# Side-chain swaps in a minibinder against a Parcubacteria 5'-deoxynucleotidase

The starting design is a helical minibinder of 89 residues, modelled against a 5'-deoxynucleotidase from the Parcubacteria group.

Target: MKKPDIERVAEFMRLLHAFQSVERVIPAPNLTRKENDVEHSYTLTMFCWYLNDALELGLNKNKLLEYGLVHDFVEVYAGDTYVFDQERKETKHQREEEARIRIAAEFPEFKSLHKAIERYESQGDPEAMFVYVVDKLVPMVTNYLQNGHSWKEMNVQHEELFALKRRTIKNHEQVRELLEQLIQEIEPRWNDFFNT

Starting design: KKKSRLQELYEKDINAFLKEVARLVKKFVGAEALKRFKTMVVAFNLTPKEVVQLTISLFESALKKGGGDKDFKEALEDFKEFDNSGVIN

Co-folded model of the target and the binder:
């Protein structure tokens, strides 16, 4: 079994730097720049760890940390492509699958990474399901703290957003309760957070 | 027993499925709703299941405001059935 040398270590660092360069659509909190995938992944991971402890869910911490760190890792190569992007012919799914295969080919020695990505994508255990729903809640909390900055910029309507999030999160009782508390904070003053 | 058109498209060609969903949003809710739909799909990096859930939300809002014909109501029920089927994730 070959141990990595410094050049191999540096190559993995280059991959991490590439991941840090992936910008999300939503701006970073309190800033004029876009949030990057590293910042999002760290935030999600810490929230999953916090909520698992604070709500006493008893989920496996190692799985939560792995899933949070890796859930968007394929975006290092796949980028952000949707069916409505007329500049690209490949589907988002095809690009993400190609990215996963590429990462596995480039770093075959990081076996636990590839297993974690596959397990998360399968959504077959409670930890993956939990990370998924927390990932849907986190942007709501960020936008709430930003007084709806991104919601206003994108001209998102509150009724459509709330309905979407209620459907997305409906199957996780504890996270759904947090979503409802947040909506109760926003809805009486919705025009403070959304365009009229 | 019989697979819906949505299920057949999803299983065969995810790209065609997403284009059909967008077509139905424009057809039944309108061009402005399609614009909001595309913005949310991109900005929130929605999965195909979440795209279906967003579509349901848009359809329900539109029906409440102005009602809809038989085709619109049937389309909404098709999306709800597909969302609950366990086929899409």
């Amino acid at each position: 079994m070959k141990k990595p040398d410094i050049e191999r270590v540096a190559e993995f660092m280059r991959l991490l730097h590439a991941f840090q360069s992936v910008e999300r659509v939503i701006p970073a909190p309190n800033l004029t720049r876009k949030e990057n995938d590293v910042e999002h992944s760290y935030t999600l991971t810490m929230f999953c760890w916090y909520l698992n402890d604070a709500l006493e869910l008893g989920l496996n911490k190692n799985k939560l940390l792995e899933y949070g760190l890796v859930h968007d890792f394929v975006e290092v190569y796949a980028g952000d492509t949707y069916v409505f992007d007329q500049e690209r012919k490949e589907t988002k799914h095809q690009r993400e699958e190609e990215a996963r295969i590429r990462i596995a080919a480039e770093f075959p020695e990081f076996k636990s990474l590839h297993k974690a990505i596959e397990r998360y994508e399968s959504q077959g255990d409670p930890e993956a399901m939990f990370v998924y729903v927390v990932d849907k809640l986190v942007p709501m909390v960020t936008n709430y703290l930003q007084n709806g900055h991104s919601w206003k910029e994108m001209n998102v309507q509150h009724e459509e957003l709330f309905a979407l999030k209620r459907r997305t999160i409906k199957n996780h009782e504890q996270v759904r309760e947090l979503l409802e508390q947040l909506i109760q904070e926003i809805e009486p003053r919705w025009n403070d957070f959304f365009n009229t | 027993k019989k697979k819906s058109r949505l299920q057949e498209l999803y299983e065969k060609d995810i790209n065609a499925f997403l284009k059909e969903v967008a077509r139905l949003v424009k057809k039944f809710v309108g061009a402005e709703a399609l614009k909001r739909f595309k913005t949310m799909v991109v900005a929130f990096n929605l999965t195909p299941k979440e795209v279906v859930q967003l579509t349901i939300s848009l359809f329900e809002s539109a029906l409440k405001k102005g009602g809809g014909d038989k085709d619109f109501k049937e389309a909404l029920e098709d999306f709800k059935e597909f969302d609950n089927s366990g086929v899409i994730n």

Binder helix 2 rests against the target loop carrying V83 and F84. Helix 3 spans from that loop to target M154, V156 and L161, while helix 4 follows the target helix bearing E160, L164 and R167. Salt bridges join binder R36, E50 and E60 to target E160, K136 and R167, respectively.

Every structure and outcome here comes from prediction, and none from a laboratory measurement. Each step is compared with the template, meaning the best design so far, and swaps always name binder residues.

## Step 1: E50→D + E60→F

Binder E50 hydrogen-bonds to target Y132 and pairs with K136, while binder E60 pairs with target R167. On a quick pass, these swaps seem to hurt predicted binding badly, and they are dropped. The model no longer places the binder with confidence. A shorter aspartate may fall short of its partners, and phenylalanine cannot form a salt bridge, but their effects cannot be separated.

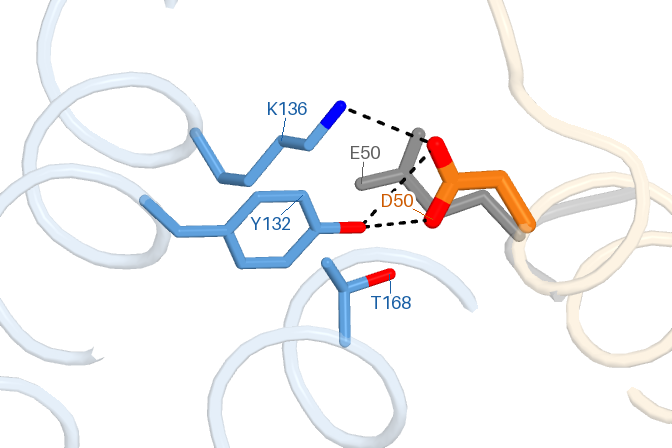
E50→D near target Y132, K136 and T168, with the old side chain gray, the new one orange and target residues blue. Each close-up shows one of several predicted models, with close polar atoms joined by dashes; the text goes by what most predictions agree on, which may be fewer bonds.

## Step 2: K19→M + E60→D

Binder K19 has no lasting target contact, and E60 has its bridge to target R167. With both swaps in place, predicted binding is about the same, so the template stays. M19 reaches target F84, while D60 loses the bridge. Binder L18 shifts from target V83 to Y82, which binder V42 leaves. Either gains and losses cancel, or these contacts matter little.

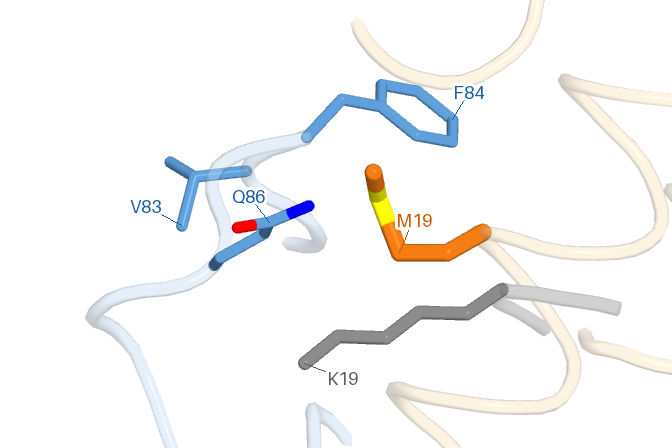
K19→M near target V83, F84 and Q86.

## Step 3: V42→E + L54→E

Binder V42 lies against target Y82, and binder L54 against target L164. Should these swaps be adopted, the target is expected to be held far more weakly, so they are set aside. No reliable docking emerges. Both put a carboxylate into a hydrophobic contact, where shedding its water is probably costly.

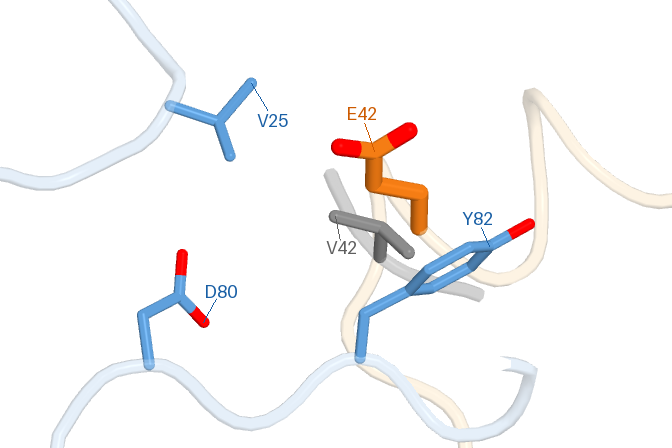
V42→E near target V25, D80 and Y82.

## Step 4: A43→I + S57→N

Binder A43 touches target V25 and M154, and binder S57 touches target A163. This pair seems to hurt predicted binding and is not kept. N57 adds hydrogen bonds to target R167 and the A163 backbone. However, I43 retains only M154, and binder T39 and M40 lose target M154 and V156, respectively. Either larger side chain may be nudging helix 3 out of place.

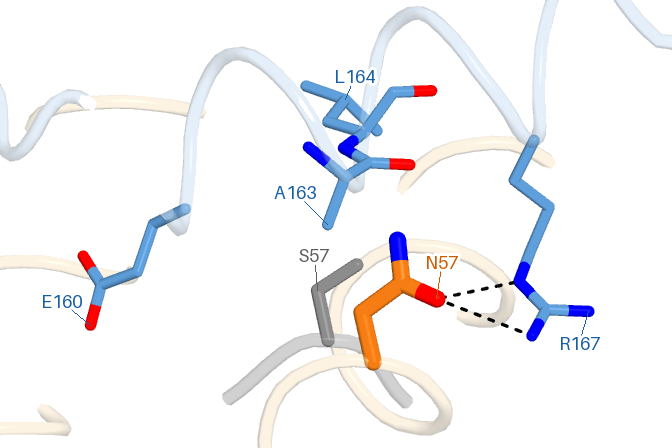
S57→N near target E160, A163, L164 and R167.

## Step 5: N15→M + N45→F

Binder N15 just brushes target V83, and binder N45 sits loosely among target E75, D80, Y82 and K92. With the swaps in place, modelled binding is weaker, and the template is unchanged. M15 meets target F84 and Q86, while F45 meets V25 and D80. An aromatic ring may be unwelcome among so many charges, though the methionine could also be responsible.

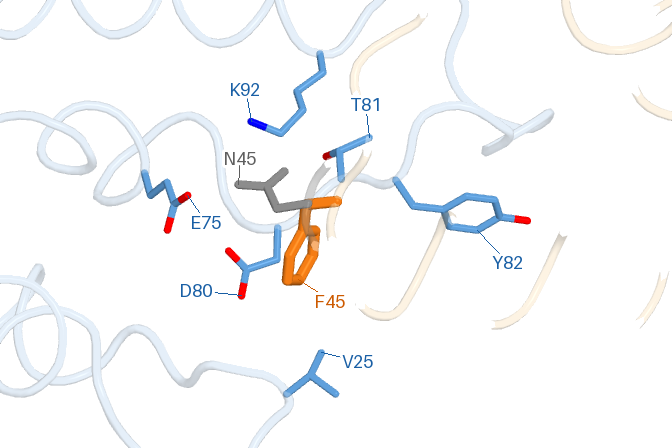
N45→F near target V25, E75, D80, T81, Y82 and K92.

## Step 6: F44→Y + L58→I

Binder F44 nestles against target M154 and L161, and binder L58 against target E160. With these adopted, the target is predicted to be held more tightly, and this becomes the template. Y44 keeps L161 and gains a hydrogen bond to target W151, while I58 stays on E160. Binder P48 and S57 pick up target V83 and L164, respectively. A hydroxyl finding a partner within a largely hydrophobic site is an attractive explanation, but neither swap is tested alone.

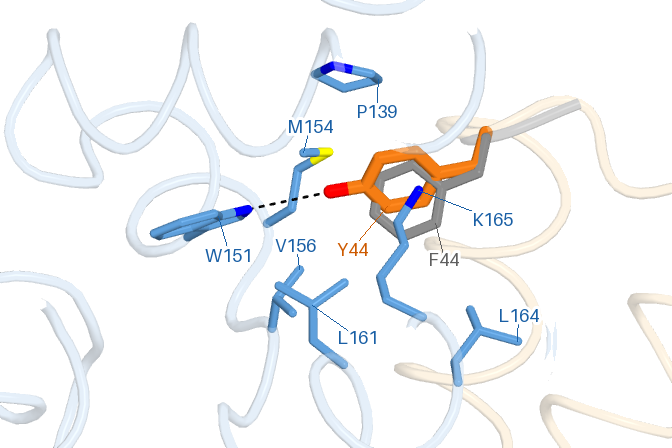
F44→Y near target P139, W151, M154, V156, L161, L164 and K165.

## Step 7: R36→K

Binder R36 leans on target Q157 and forms a salt bridge with E160. The swap appears to hurt predicted binding severely and is discarded. The model cannot settle on a bound position, even though the charge is conserved. The site probably needs arginine's longer reach and flat guanidinium group, which can engage both oxygens of a carboxylate.

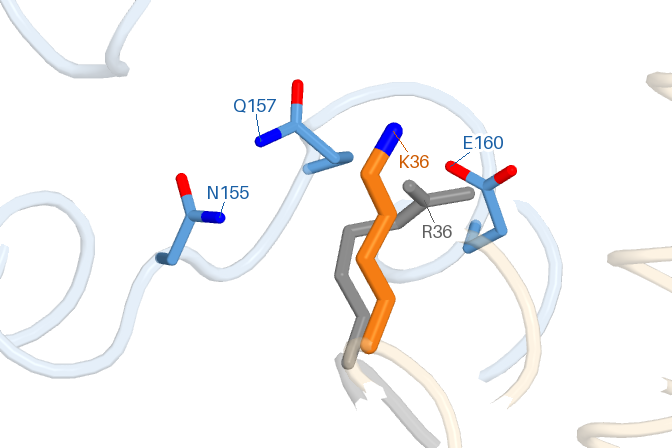
R36→K near target N155, Q157 and E160.

## Step 8: S57→A

In the template, binder S57 contacts target E160, A163 and L164 and hydrogen-bonds to the L164 backbone. With alanine there, computed binding is stronger, and the swap is carried forward. A57 touches the same residues without the hydrogen bond, and binder E60 loses its bridge to target R167. Where the helices meet closely, a small nonpolar group may fit better than a polar one, which also agrees with the asparagine result.

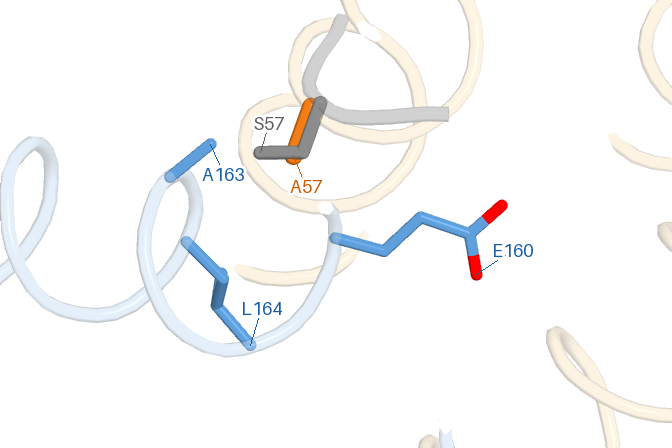
S57→A near target E160, A163 and L164.

## Step 9: I58→E

Binder I58 rests on target E160. Should glutamate replace it, the predicted hold on the target is far weaker, so isoleucine stays. E58 puts a negative charge beside E160, and repulsion is the likely cost. Binder A22 also loses target F84, and binder N45 loses a hydrogen bond to target E75. Restoring the binder E60 bridge and the contact of binder L46 with target L164 does not compensate.

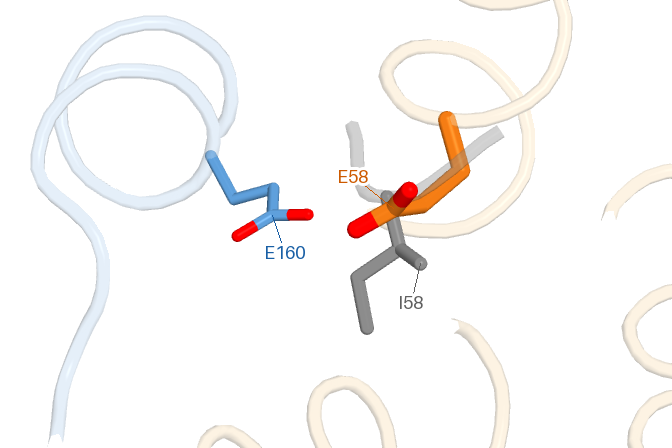
I58→E beside target E160.

## Step 10: I58→V + S61→F

Binder I58 contacts target E160, while binder S61 only grazes target E159 and E160. The pair seems to hurt modelled binding and is rejected. V58 still touches E160, and F61 lies against E159. Valine may fill the space less well, or the ring may be a poor neighbour for these acids.

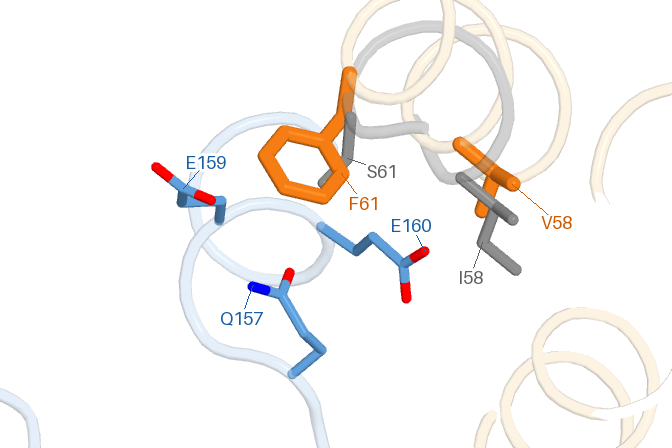
S61→F + I58→V near target Q157, E159 and E160.

## Step 11: L54→M

Binder L54 sits against target L164. With methionine in place, predicted binding is weaker, so leucine remains. M54 keeps that contact and the binder E60 bridge returns, so the contacts do not explain the loss. Leucine's branched shape may simply fit better.

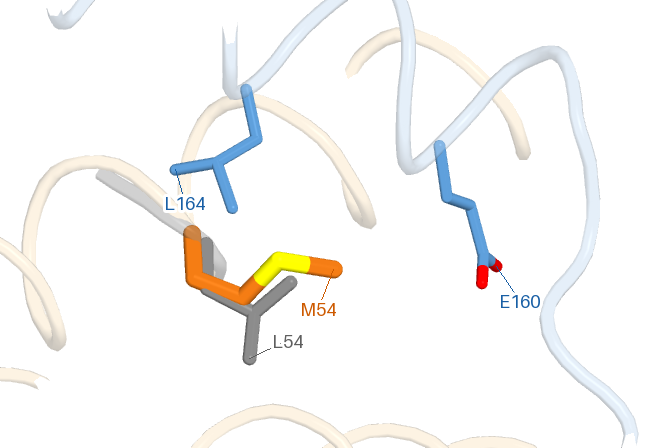
L54→M near target E160 and L164.

## Step 12: N15→D + A75→Y

Binder N15 now skims target K89 and T91, and binder A75 has no persistent target contact. Should these swaps be adopted, the target is expected to be held about equally tightly, and the template stands. D15 remains peripheral, also brushing target R88, and Y75 finds no partner. Binder N84 gains a hydrogen bond to target K170, while binder N45 loses one to target K92. Both swapped positions seem too loosely engaged for these changes to matter.

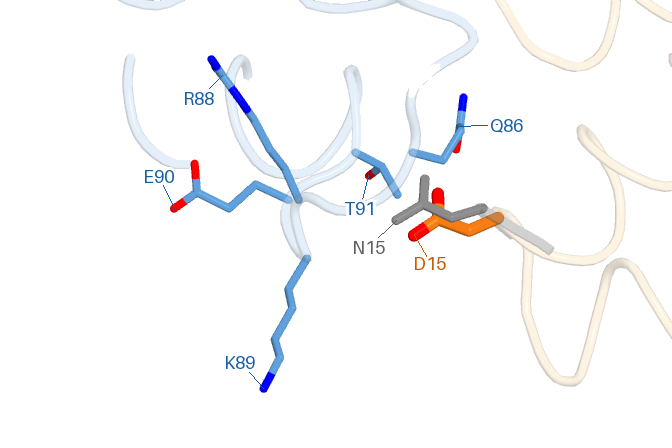
N15→D near target Q86, R88, K89, E90 and T91.

## Step 13: L18→R

Binder L18 covers target V83 and F84. Arginine looks harmful to predicted binding and is not retained. R18 keeps only V83, binder A22 also comes off F84, and binder N45 loses its bond to target K92. A charged side chain is probably a poor cover for this hydrophobic loop.

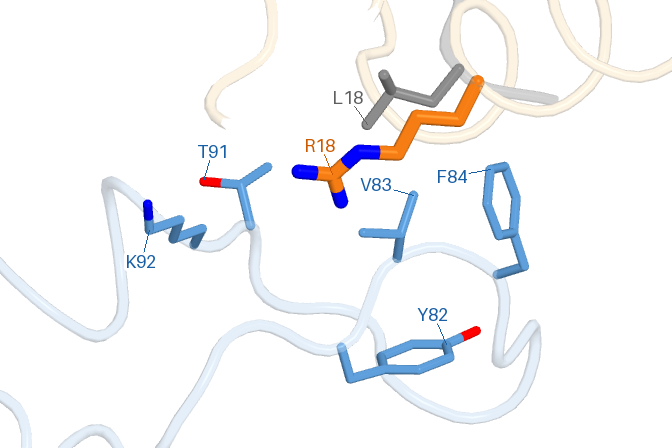
L18→R near target Y82, V83, F84, T91 and K92.

## Step 14: A43→M + S61→R

Binder A43 touches target M154, and binder S61 makes only glancing contact with target E159 and E160. With both swaps in place, predicted binding is stronger, and they enter the template. M43 reaches target I26, S150, M154 and V156. R61 forms salt bridges with E159 and E160 and hydrogen-bonds to target Q157. Flexible methionine may enter space that branched isoleucine cannot, and arginine complements the acids as phenylalanine cannot, but the credit cannot be divided.

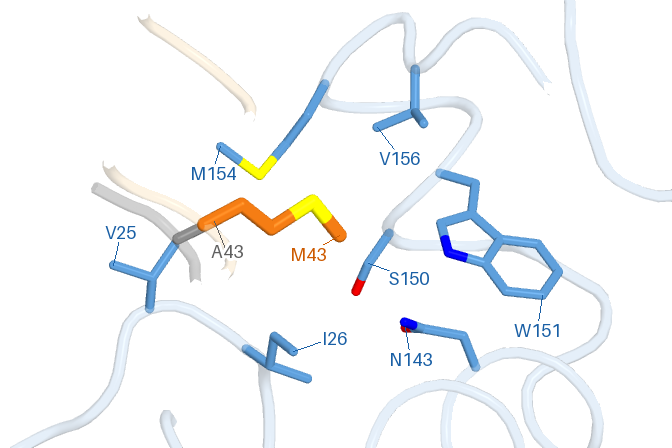
A43→M near target V25, I26, N143, S150, W151, M154 and V156.

## Step 15: N45→K + S85→A

Binder N45 hydrogen-bonds to target E75 and D80, whereas binder S85 has no stable partner on the target. Adopting these swaps is predicted to leave the hold about as tight, so they are not kept. K45 forms salt bridges with target D72, E75 and D80 and touches Y82, but also approaches target R24. That repulsion and the cost of burying a charge may offset the bridges. A85 remains unengaged.

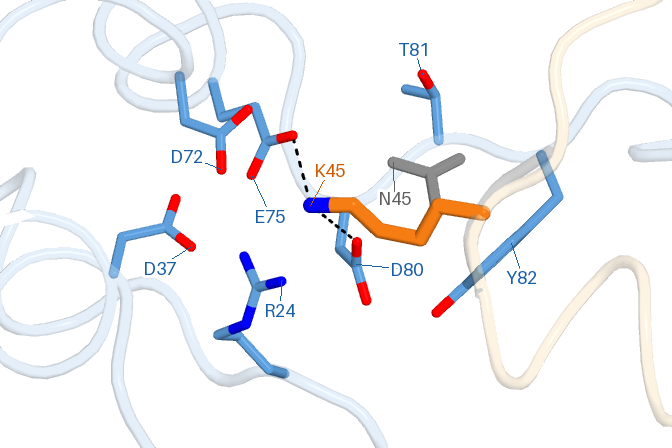
N45→K near target R24, D37, D72, E75, D80, T81 and Y82.

## Step 16: F28→L + K38→F

Neither binder F28 nor K38 holds a steady target contact in this template. The pair seems neutral for predicted binding, and the template is retained. L28 still makes no contact, while F38 reaches target F84. Binder R36, V41 and E60 add contacts with target E160, Y82 and R167, respectively. F84 is already well covered, which may be why another ring adds little.

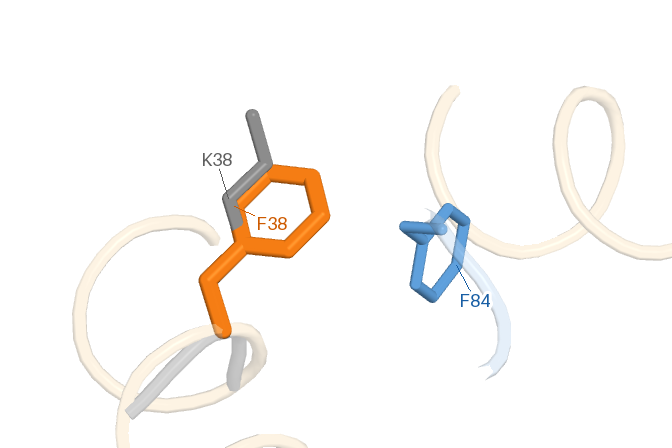
K38→F beside target F84.

## The final design

The best design is the template from step 14, carrying A43→M + F44→Y + S57→A + L58→I + S61→R. Its interface is confidently modelled, and its predicted binding is far better than that of the start.

Final design: KKKSRLQELYEKDINAFLKEVARLVKKFVGAEALKRFKTMVVMYNLTPKEVVQLTIAIFERALKKGGGDKDFKEALEDFKEFDNSGVIN

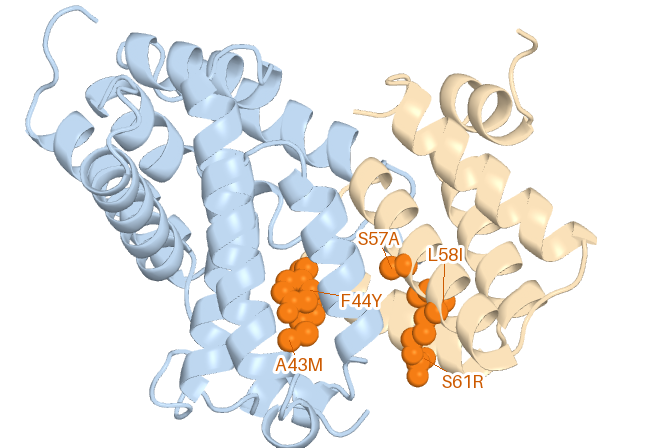
The whole final complex, with the target pale blue, the binder pale orange and side chains that differ from the start as orange spheres.

## What this target wants

The predictions favor arginines facing the target's acidic E159 and E160. Binder position 36 needs arginine rather than lysine, and the best design adds another at 61. Neighbouring position 58 should stay hydrophobic, with isoleucine in the best design, and should not be acidic.

Along the same target helix, they favor leucine at binder 54 and alanine at 57. In the region of target W151, M154 and L161, they favor methionine at binder 43 and tyrosine at 44, though each arrives with a second swap. The target's Y82, V83 and F84 loop appears to want nonpolar cover from binder L18, A22, F37, V41 and V42, so charges there are best avoided.

Binder E50 is prudent to keep, and position 45 seems to suit asparagine or lysine. The bridge from binder E60 appears dispensable. Extra contacts alone are a poor guide, since several designs gain hydrogen bonds or salt bridges without any gain in predicted binding.